Mutating an antibody Fv against ribosomal silencing factor RsfS

The target, bacterial ribosomal silencing factor RsfS (residues unprefixed): MNSSKLSKFIAKSMDGKKAENIIIINLKKIKNSVTDYFVLATGNSNIHIESIANGIEYDVFKKFNEKPWNKEGVNNSEWVLIDFINVVAHIFNPDTRETYNLEKLWGDGDLINNNNEKK

The starting Fv (heavy chain H:, light chain L:, each numbered sequentially): VH: EVQLVESGGGLVQPGGSLKLSCAASGFTFSSSSMNWVRQAPGKGLEWVARIYSKKWNYDTYYADSVKDRFTISRDDSKNTAYLQMNNLKTEDTAVYYCARFYYSSEEFSFYWGQGTLVTVSS VL: QTVVTQEPSLTVSPGGTVTLTCGSSTGPGPYAGIRNWVQQKPGQAPRGLIGSTSNRLSGTPARFSGSLLGGKAALTLSGVQPEDEAEYYCLLLDASSGVFGGGTKLTVL

Modelled complex:
């Protein structure tokens, strides 16, 4: 399975469930990285987050016949993580998104001379 | 080769102030977040502060133990980070390290300076 | 407030294998920040060993490996050498803070 293709497919699945602030973080160039991509999204309620997560699992299985390696819900679905090994989907509520802010944490680099665009 | 050189440490009385500097070379300073870490004598490491690059509006963050007393800043034209320490207390006595904890889509870097000693005592 | 927990001390024989662990207080698991390992020998500045859970930094011997074990970061030393006697800190970075564990003093006997 191509991890870049899977990451974009997951982002599209999230968008179809009306997730907000969808971002792809590319980790492939980091030697010995734990995964190739994070795909981040925000849901506005616990029910919405669960709907996004379930939609991802359904859509990925239908398209690629793949199931997640692991799935974790945090604090009654305030942060749901779906681990497809080479791509990890993260669905946050707004407060948890701001607290952990993975895009800023991984966001070092030059604005002008950094050619790798995160979604 | 990445180098981080701290300076500005010394002896100061409680309530006093010091400003530490961290001169950086061997990487593109203006696109990197920068950190200060301290170690009190005989104690473990404590993260103190972080400043982000212009990309992230130079946002700053502090450990609770130094919030409102310490200010991290940077001058990208001089490749230098700073730690302004005000209202110093005896518990601020430590070796202060400048550190580059850099995480991007292309690489990461985890480098430390040699440290500069700050002693706060009467 | 996030608390990072490490074993206070461990002992290993030369040539042995030891695993140091780094647990955080409550949180969303292994991706809730970046976990790093730092070595400090007596009288020296700290140096980075492992970044981002498993990435050996330049100059880190191959006997050091990083992983995730049961939701904790783990540093495994295989074939321990006398010069590995040091204090080992786990650093958990998130976007707004960093938290060090209390450090593990590794004794090689």
């Amino acid at each position: 399975m191509n991890s870049s293709k899977l990451s974009k497919f997951i982002a599209k699945s999230m968008d179809g469930k009306k997730a907000e602030n969808i971002i792809i973080i590319n980790l492939k160039k980091i030697k010995n990285s734990v995964t190739d991509y994070f795909v981040l999204a925000t849901g506005n309620s616990n029910i919405h987050i669960e709907s996004i997560a379930n939609g991802i699992e359904y859509d990925v299985f239908k398209k690629f016949n793949e199931k997640p390696w692991n799935k974790e819900g945090v604090n009654n679905s305030e942060w749901v993580l779906i681990d497809f090994i080479n791509v990890v989907a993260h669905i946050f509520n707004p407060d948890t998104r701001e607290t952990y802010n993975l895009e800023k944490l991984w966001g070092d680099g030059d604005l002008i001379n950094n050619n790798n665009e995160k979604k | 080769e990445v180098q981080l050189v701290e300076s500005g440490g010394g002896l100061v009385q409680p309530g006093g102030s010091l400003k530490l500097s961290c001169a950086a070379s061997g990487f593109t300073f203006s696109s990197s977040s920068m950190n200060w870490v301290r170690q009190a004598p005989g104690k473990g490491l404590e993260w103190v502060a972080r400043i982000y690059s212009k990309k992230w509006n130079y946002d700053t963050y502090y450990a609770d133990s130094v919030k409102d007393r310490f200010t991290i800043s940077r001058d990208d034209s001089k490749n230098t980070a700073y730690l302004q320490m005000n209202n110093l207390k005896t518990e601020d006595t430590a070796v202060y390290y400048c550190a580059r904890f850099y995480y991007s889509s292309e690489e990461f870097s985890f480098y430390w300076g040699q440290g500069t000693l700050v002693t706060v005592s009467s | 407030q996030t608390v990072v927990t490490q074993e206070p001390s461990l002992t290993v024989s030369p040539g042995g294998t030891v695993t140091l662990t780094c647990g955080s207080s409550t949180g969303p698991g292994p991706y809730a920040g970046i976990r790093n390992w730092v070595q400090q020998k007596p009288g020296q500045a700290p140096r980075g060993l492992i970044g981002s859970t498993s990435n050996r930094l330049s100059g880190t011997p191959a006997r050091f490996s990083g992983s995730l074990l049961g939701g904790k970061a783990a540093l495994t030393l295989s074939g321990v050498q006398p010069e590995d006697e040091a204090e080992y800190y786990c650093l958990l970075l998130d976007a707004s803070s960093g938290v060090f564990g209390g450090g593990t003093k590794l004794t090689v006997l």

Every statement about binding here rests on a prediction, with structures and outcomes alike computed rather than measured.

1. What does H:E106S, in CDR-H3, do to binding? Computed binding stays about the same, and the starting design is kept. Serine rests against the target's Lys29 just as glutamate does, which suggests that this contact needs neither a long side chain nor a negative charge.

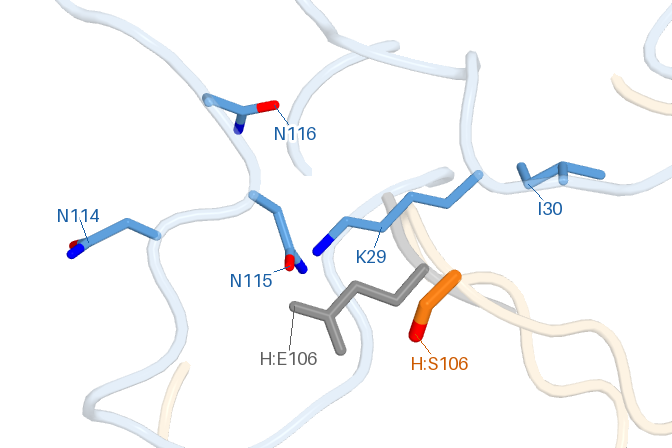
H:E106S near Lys29 and Ile30, with the old side chain gray, the new one orange and target residues blue. Here and below, any dashes link polar atoms that lie close in one sampled model; the text follows the consensus of the predictions, so the two can differ.

2. How does L:A95V, in CDR-L3, fare? It is predicted to strengthen binding, and this mutant becomes the best design so far. Alanine touches Asn101, Lys104 and Leu105; valine keeps Asn101 and Lys104, while H:Phe108 gains contact with Trp106. The branched side chain may fill the space more snugly, although it reaches no new residue.

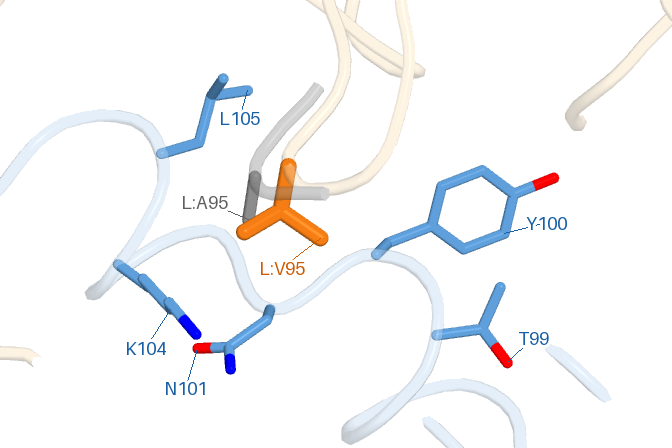
L:A95V beside Asn101, Lys104 and Leu105.

3. With L:Val95 in place, what comes of H:S105T + L:P28V? The pair is predicted to be tolerated, with no gain, and is not carried forward. In CDR-H3, threonine settles against Asn26 and Asn115, which serine only grazes. In CDR-L1, valine takes over proline's contact with Trp79. Added contact evidently need not mean a better prediction.

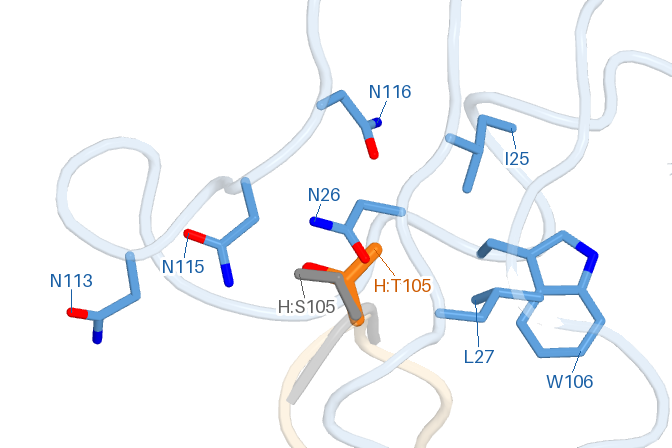
H:S105T near Asn26, Trp106 and Asn115.

4. Which way does H:S31P + L:N55D move the prediction? Computed binding goes down. Proline in CDR-H1 preserves serine's contact and backbone hydrogen bond with Gly109, but aspartate in CDR-L2 loses asparagine's bond to the Lys31 backbone. Unlike the amide, a carboxylate cannot donate a hydrogen bond, which is one plausible cause. The H:Ser33 backbone also releases Asp108 and H:Tyr103 leaves Trp106, so either mutation could be responsible.

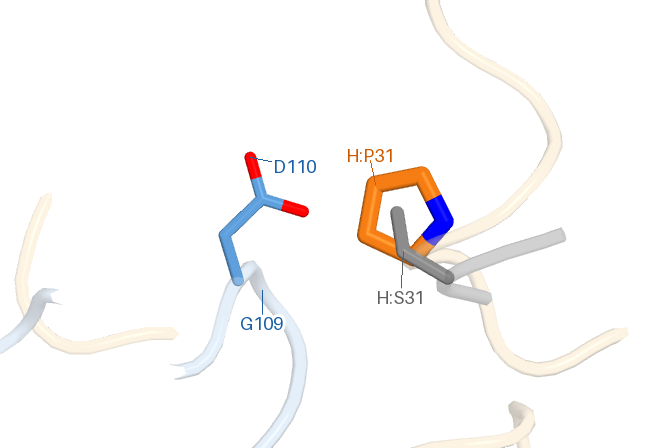
H:S31P beside Gly109 and Asp110.

5. What is the net effect of H:Y52W + H:Y102R + L:V95A + L:S96E? Predicted binding is essentially unchanged, so the best design so far stands. Tryptophan in CDR-H2 extends its reach from Lys104 to Leu105 and Asp108. Arginine in CDR-H3 trades tyrosine's packing against Asp108 and Gly109 for a hydrogen bond to the Asp108 backbone. In CDR-L3, alanine gives up Lys104, and glutamate only skims Glu98 and Thr99. Gains and losses may be cancelling.

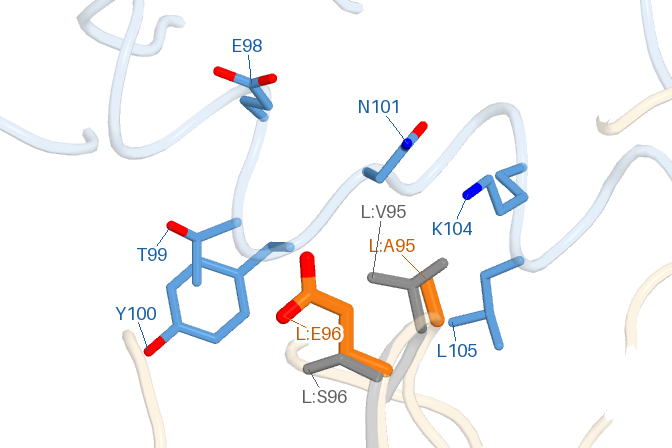
L:V95A + L:S96E near Glu98, Thr99, Asn101 and Lys104.

6. How does H:S32R + H:S105M + L:P30Y + L:S54T compare? This mutant is less likely to bind, by the model. Methionine gains contact with Lys29 and tyrosine with Val34, while arginine remains at the fringe of Asp108. Threonine in CDR-L2, however, loses serine's hydrogen bond to the Asn32 backbone, and bonds from H:Trp56 and H:Tyr103 to the target backbone also go. The new packing seems not to repay these losses, though no single mutation can be blamed.

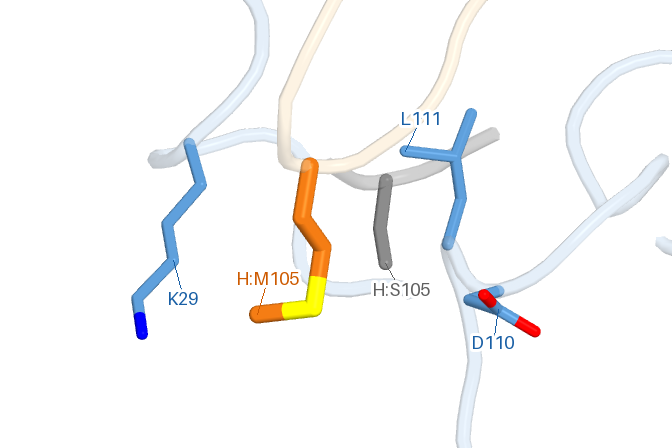
H:S105M near Lys29, Asp110 and Leu111, with the old binder laid onto the new pose.

7. What happens with H:F108I + L:S96K? Computed binding goes up, and both mutations join the best design so far. Isoleucine in CDR-H3 meets Ile30 and Trp106 as phenylalanine does, so this hydrophobic patch appears not to require a ring. Lysine in CDR-L3 merely brushes Thr99, where serine has no lasting contact, and H:Ser104 loosens from Asp108. These contacts do not explain the gain.

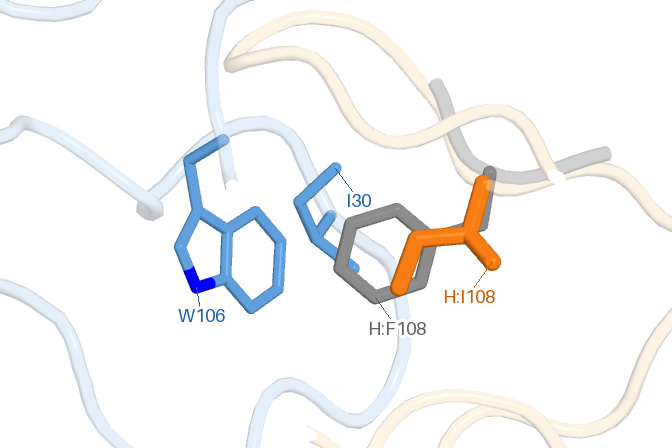
H:F108I with Ile30 and Trp106.

8. What does the model make of L:P28N + L:I34W, both in CDR-L1? The pair is predicted to be damaging. Asparagine loses proline's contact with Trp79. Isoleucine lies against Leu105 and Trp106, whereas tryptophan meets Leu102 and Leu105, and nearby L:Tyr31 exchanges Phe38 and Leu81 for Tyr100. The bulky indole may crowd the loop, or the loss of proline may loosen it.

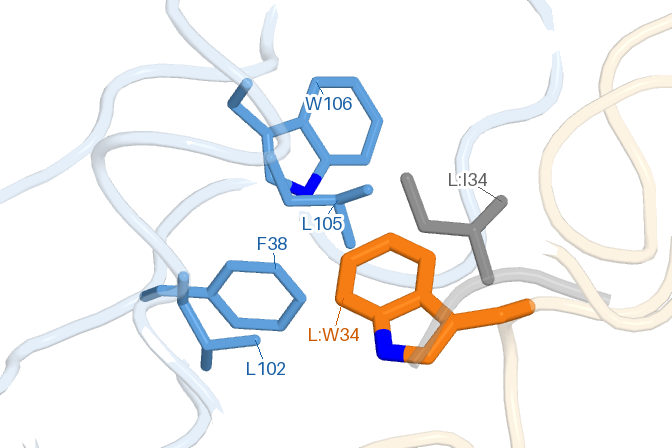
L:I34W among Phe38, Leu102, Leu105 and Trp106.

9. Does H:E107L + H:I108Q, in CDR-H3, alter the outlook? Computed binding holds about level, and neither mutation is kept. Leucine makes no lasting contact, and the glutamate it replaces hardly reaches Ile30. Glutamine leaves isoleucine's partners, Ile30 and Trp106, to lie along Lys31 and hydrogen-bond to the backbone of Lys29 and Lys31. Polar contacts may be compensating for the hydrophobic ones.

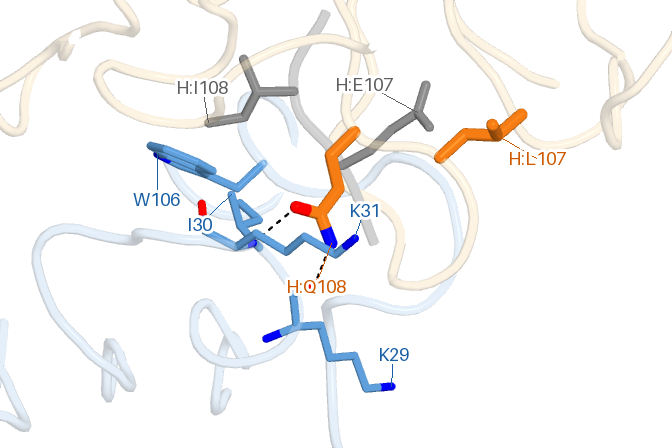
H:E107L + H:I108Q near Lys29, Ile30, Lys31 and Trp106.

10. What follows from H:F101Y + H:I108F + L:P28A + L:Y31R? The set is predicted to weaken binding greatly. L:Tyr31 nestles among Val34, Phe38, Leu81, Val88 and His90 and hydrogen-bonds to Asp83. Arginine forms a salt bridge with Asp83 and a bond to the Ile85 backbone, but abandons that packing, and the pose shifts. Alanine loses Trp79, phenylalanine keeps Ile30 without Trp106, and H:Tyr101 stays peripheral. Vacating the largely hydrophobic patch around L:Tyr31 is probably the main cost, though it is not tested alone.

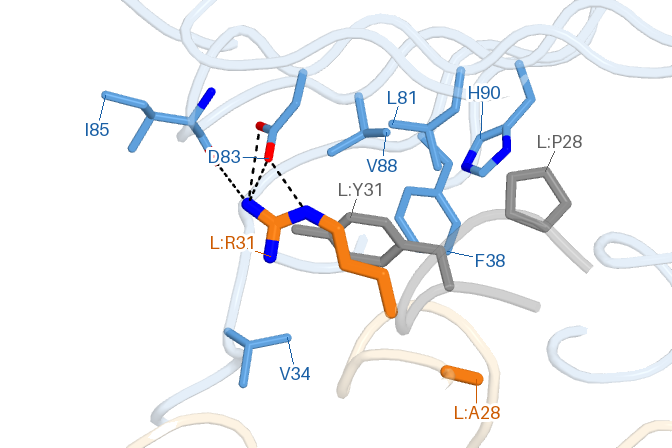
L:Y31R + L:P28A with Val34, Phe38, Leu81, Asp83, Val88 and His90.

11. How does the design respond to H:W56D + H:D59E in CDR-H2? Predicted binding weakens. Tryptophan spans Glu103, Lys104 and Gly107 and hydrogen-bonds to the Gly107 backbone, whereas aspartate touches only Lys104. Glutamate preserves the salt bridge that H:Asp59 makes with Lys104, but framework residue H:Tyr61 loses its bond to that lysine. Extra negative charge seems a poor substitute for the broad indole.

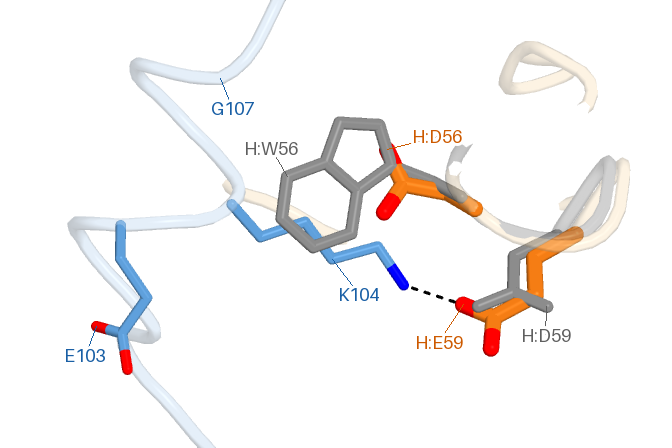
H:W56D + H:D59E beside Glu103, Lys104 and Gly107.

12. Where does H:Y103K + L:R56Q leave the design? The mutations are predicted to be tolerated without improving it, and are set aside. Lysine in CDR-H3 swaps tyrosine's contact with Trp106 for Leu105, keeps the main-chain hydrogen bonds to Asp108 and adds a salt bridge to it. Those main-chain bonds may be why such different side chains serve alike. In CDR-L2, glutamine, like arginine, scarcely reaches Asn32.

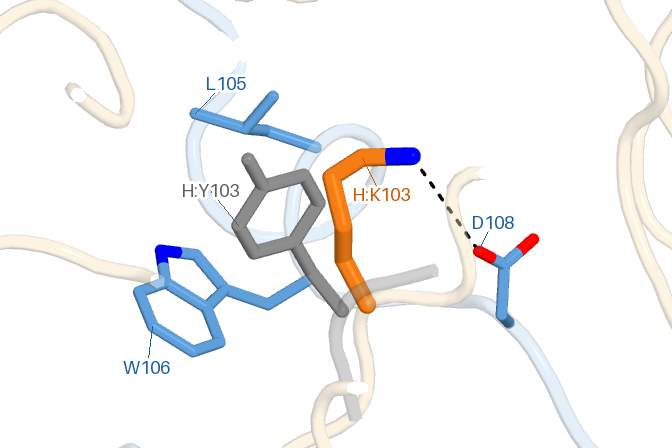
H:Y103K with Leu105, Trp106 and Asp108.

13. What is expected of H:W56Q + H:S104R? By the model, this mutant is far less likely to bind. It cannot be placed reliably on the target, so its contacts are unknown. It removes the tryptophan covering Glu103, Lys104 and Gly107, as mutant 11 does, and puts a long arginine where serine sits at the edge of Ile30, Trp106 and Asp108. Lost packing and crowding could both contribute.

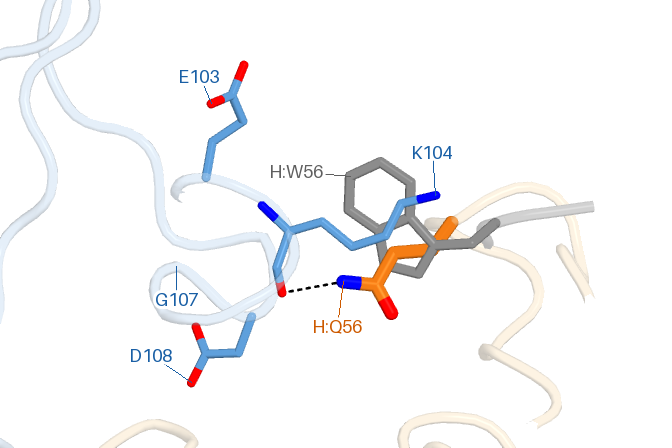
H:W56Q with Glu103, Lys104, Gly107 and Asp108.

14. How does H:Y52W + L:L93V turn out? The pair is predicted to be advantageous and gives the new best design so far. Tryptophan leans on Lys104 as tyrosine does, and valine in CDR-L3, like leucine, only grazes Leu105. Elsewhere, L:Ala32 gains contact with Tyr100. A subtle reseating is possible, but the contacts at the mutated positions offer no explanation.

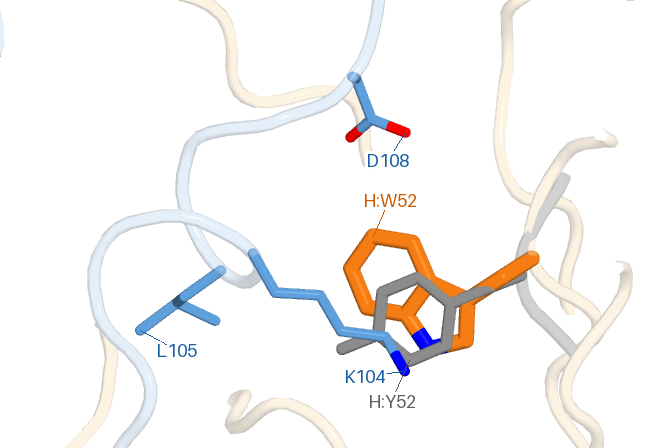
H:Y52W near Lys104, Leu105 and Asp108.

15. What about H:W52Y + H:Y102R + L:V93L + L:D94L, which reverses that pair and adds another? Computed binding goes up, making this the best design so far. The restored tyrosine still meets Lys104, and both light-chain positions remain marginal to Leu105. Arginine replaces packing against Asp108 and Gly109 with a bond to the Asp108 backbone, while H:Ser105 engages Lys29 and Asp110 and H:Ser31 lets go of Gly109. H:Y102R also appears in the neutral mutant 5, so the gain may depend on L:Leu94 or on the other CDR-L3 differences.

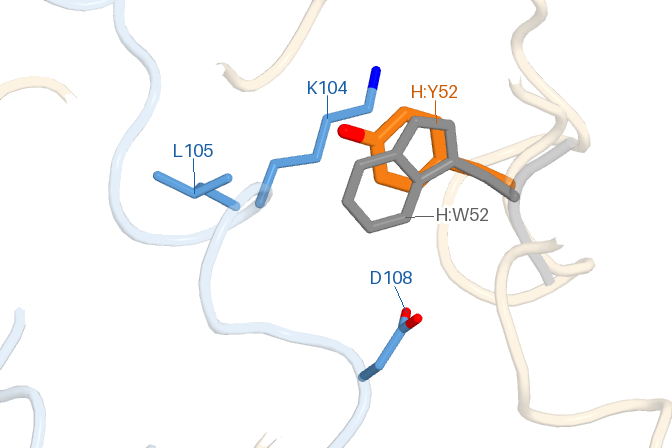
H:W52Y near Lys104, Leu105 and Asp108.

16. What do the glycines of H:S104G + L:L93G do? They are predicted to be severely damaging. Neither position has much contact with the target before or after, yet H:Ser33 loses its backbone bond to Asp108 and H:Arg102 its bond to the same residue, despite new contacts for H:Tyr52 and L:Tyr31. Glycine adds flexibility and removes side-chain support, so CDR-H3 or CDR-L3 may hold its shape less well.

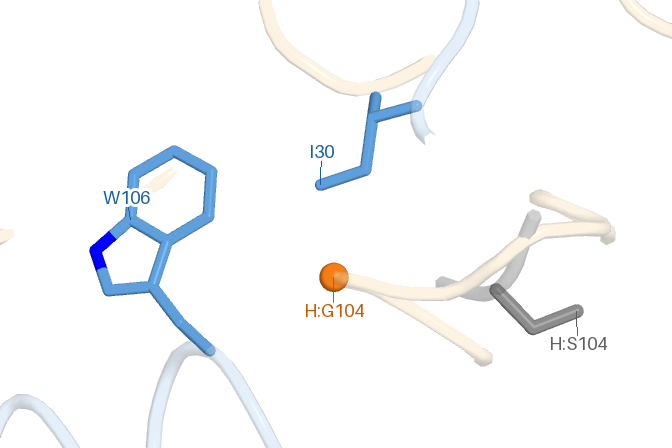
H:S104G near Ile30 and Trp106, with the old binder laid onto the new pose.

17. What is the effect of L:S52F, in CDR-L2? It is predicted to weaken binding and is dropped. Serine only brushes Trp106, while phenylalanine presses against Leu27, Val34, Phe38 and Trp106. The heavy chain regains bonds to the backbone of Gly107, Asp108 and Gly109, but H:Arg102 loses its bond to Asp108, and H:Ser105 loses Lys29 and its backbone bond to Asp110. The ring may win local contact at the expense of the wider fit.

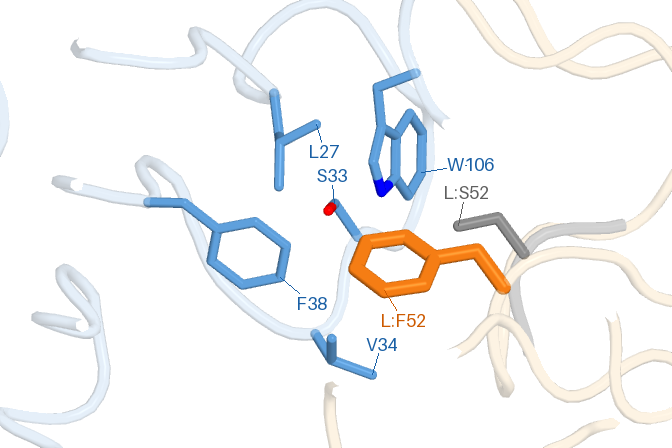
L:S52F among Leu27, Val34, Phe38 and Trp106.

The best design overall is mutant 15, which carries H:Y102R + H:F108I + L:D94L + L:A95V + L:S96K. It is predicted to bind far better than the starting Fv, and its interface is modelled with confidence.

Its sequence: VH: EVQLVESGGGLVQPGGSLKLSCAASGFTFSSSSMNWVRQAPGKGLEWVARIYSKKWNYDTYYADSVKDRFTISRDDSKNTAYLQMNNLKTEDTAVYYCARFRYSSEEISFYWGQGTLVTVSS VL: QTVVTQEPSLTVSPGGTVTLTCGSSTGPGPYAGIRNWVQQKPGQAPRGLIGSTSNRLSGTPARFSGSLLGGKAALTLSGVQPEDEAEYYCLLLLVKSGVFGGGTKLTVL

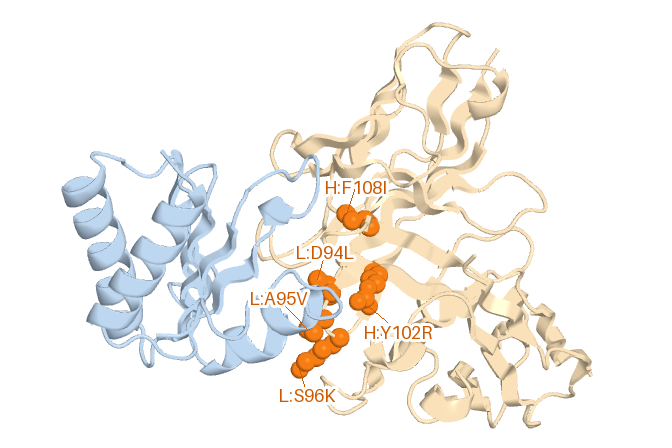
The final complex, with the target pale blue, the binder pale orange and side chains that differ from the start as orange spheres.

What, then, does RsfS want from a binder? On the light chain, the predictions favor keeping the nonpolar face of CDR-L1: aromatic L:Tyr31 against Phe38, Leu81, Val88 and His90, aliphatic L:Ile34 against Leu105 and Trp106, and proline or valine at L:28 against Trp79. In CDR-L2 they favor neutral polar residues, L:Ser54 and L:Asn55, that bond to the backbone of Asn32 and Lys31. In CDR-L3, valine at L:95 is the only improvement isolated by a single mutation, and L:Lys96 forms a salt bridge with Glu98 in the final model.

On the heavy chain, the favored designs surround Lys104 with an aromatic residue at H:52, the broad H:Trp56, acidic H:Asp59 and hydrogen-bonding H:Tyr61. They offer hydrogen bonds to Asp108 and Asp110 through H:Ser33, H:Arg102 and H:Ser105, and cover Ile30 with H:Ile108. There is some latitude in CDR-H3, where mutants with lysine at H:103, serine at H:106 or glutamine at H:108 hold level.

The predictions disfavor a bulky ring at L:52. They also disfavor combinations that replace L:Tyr31 or H:Trp56 with charged or amide side chains, put tryptophan at L:34, break the CDR-L2 hydrogen bonds, or place glycines at H:104 and L:93, although in these the share of each mutation remains an inference.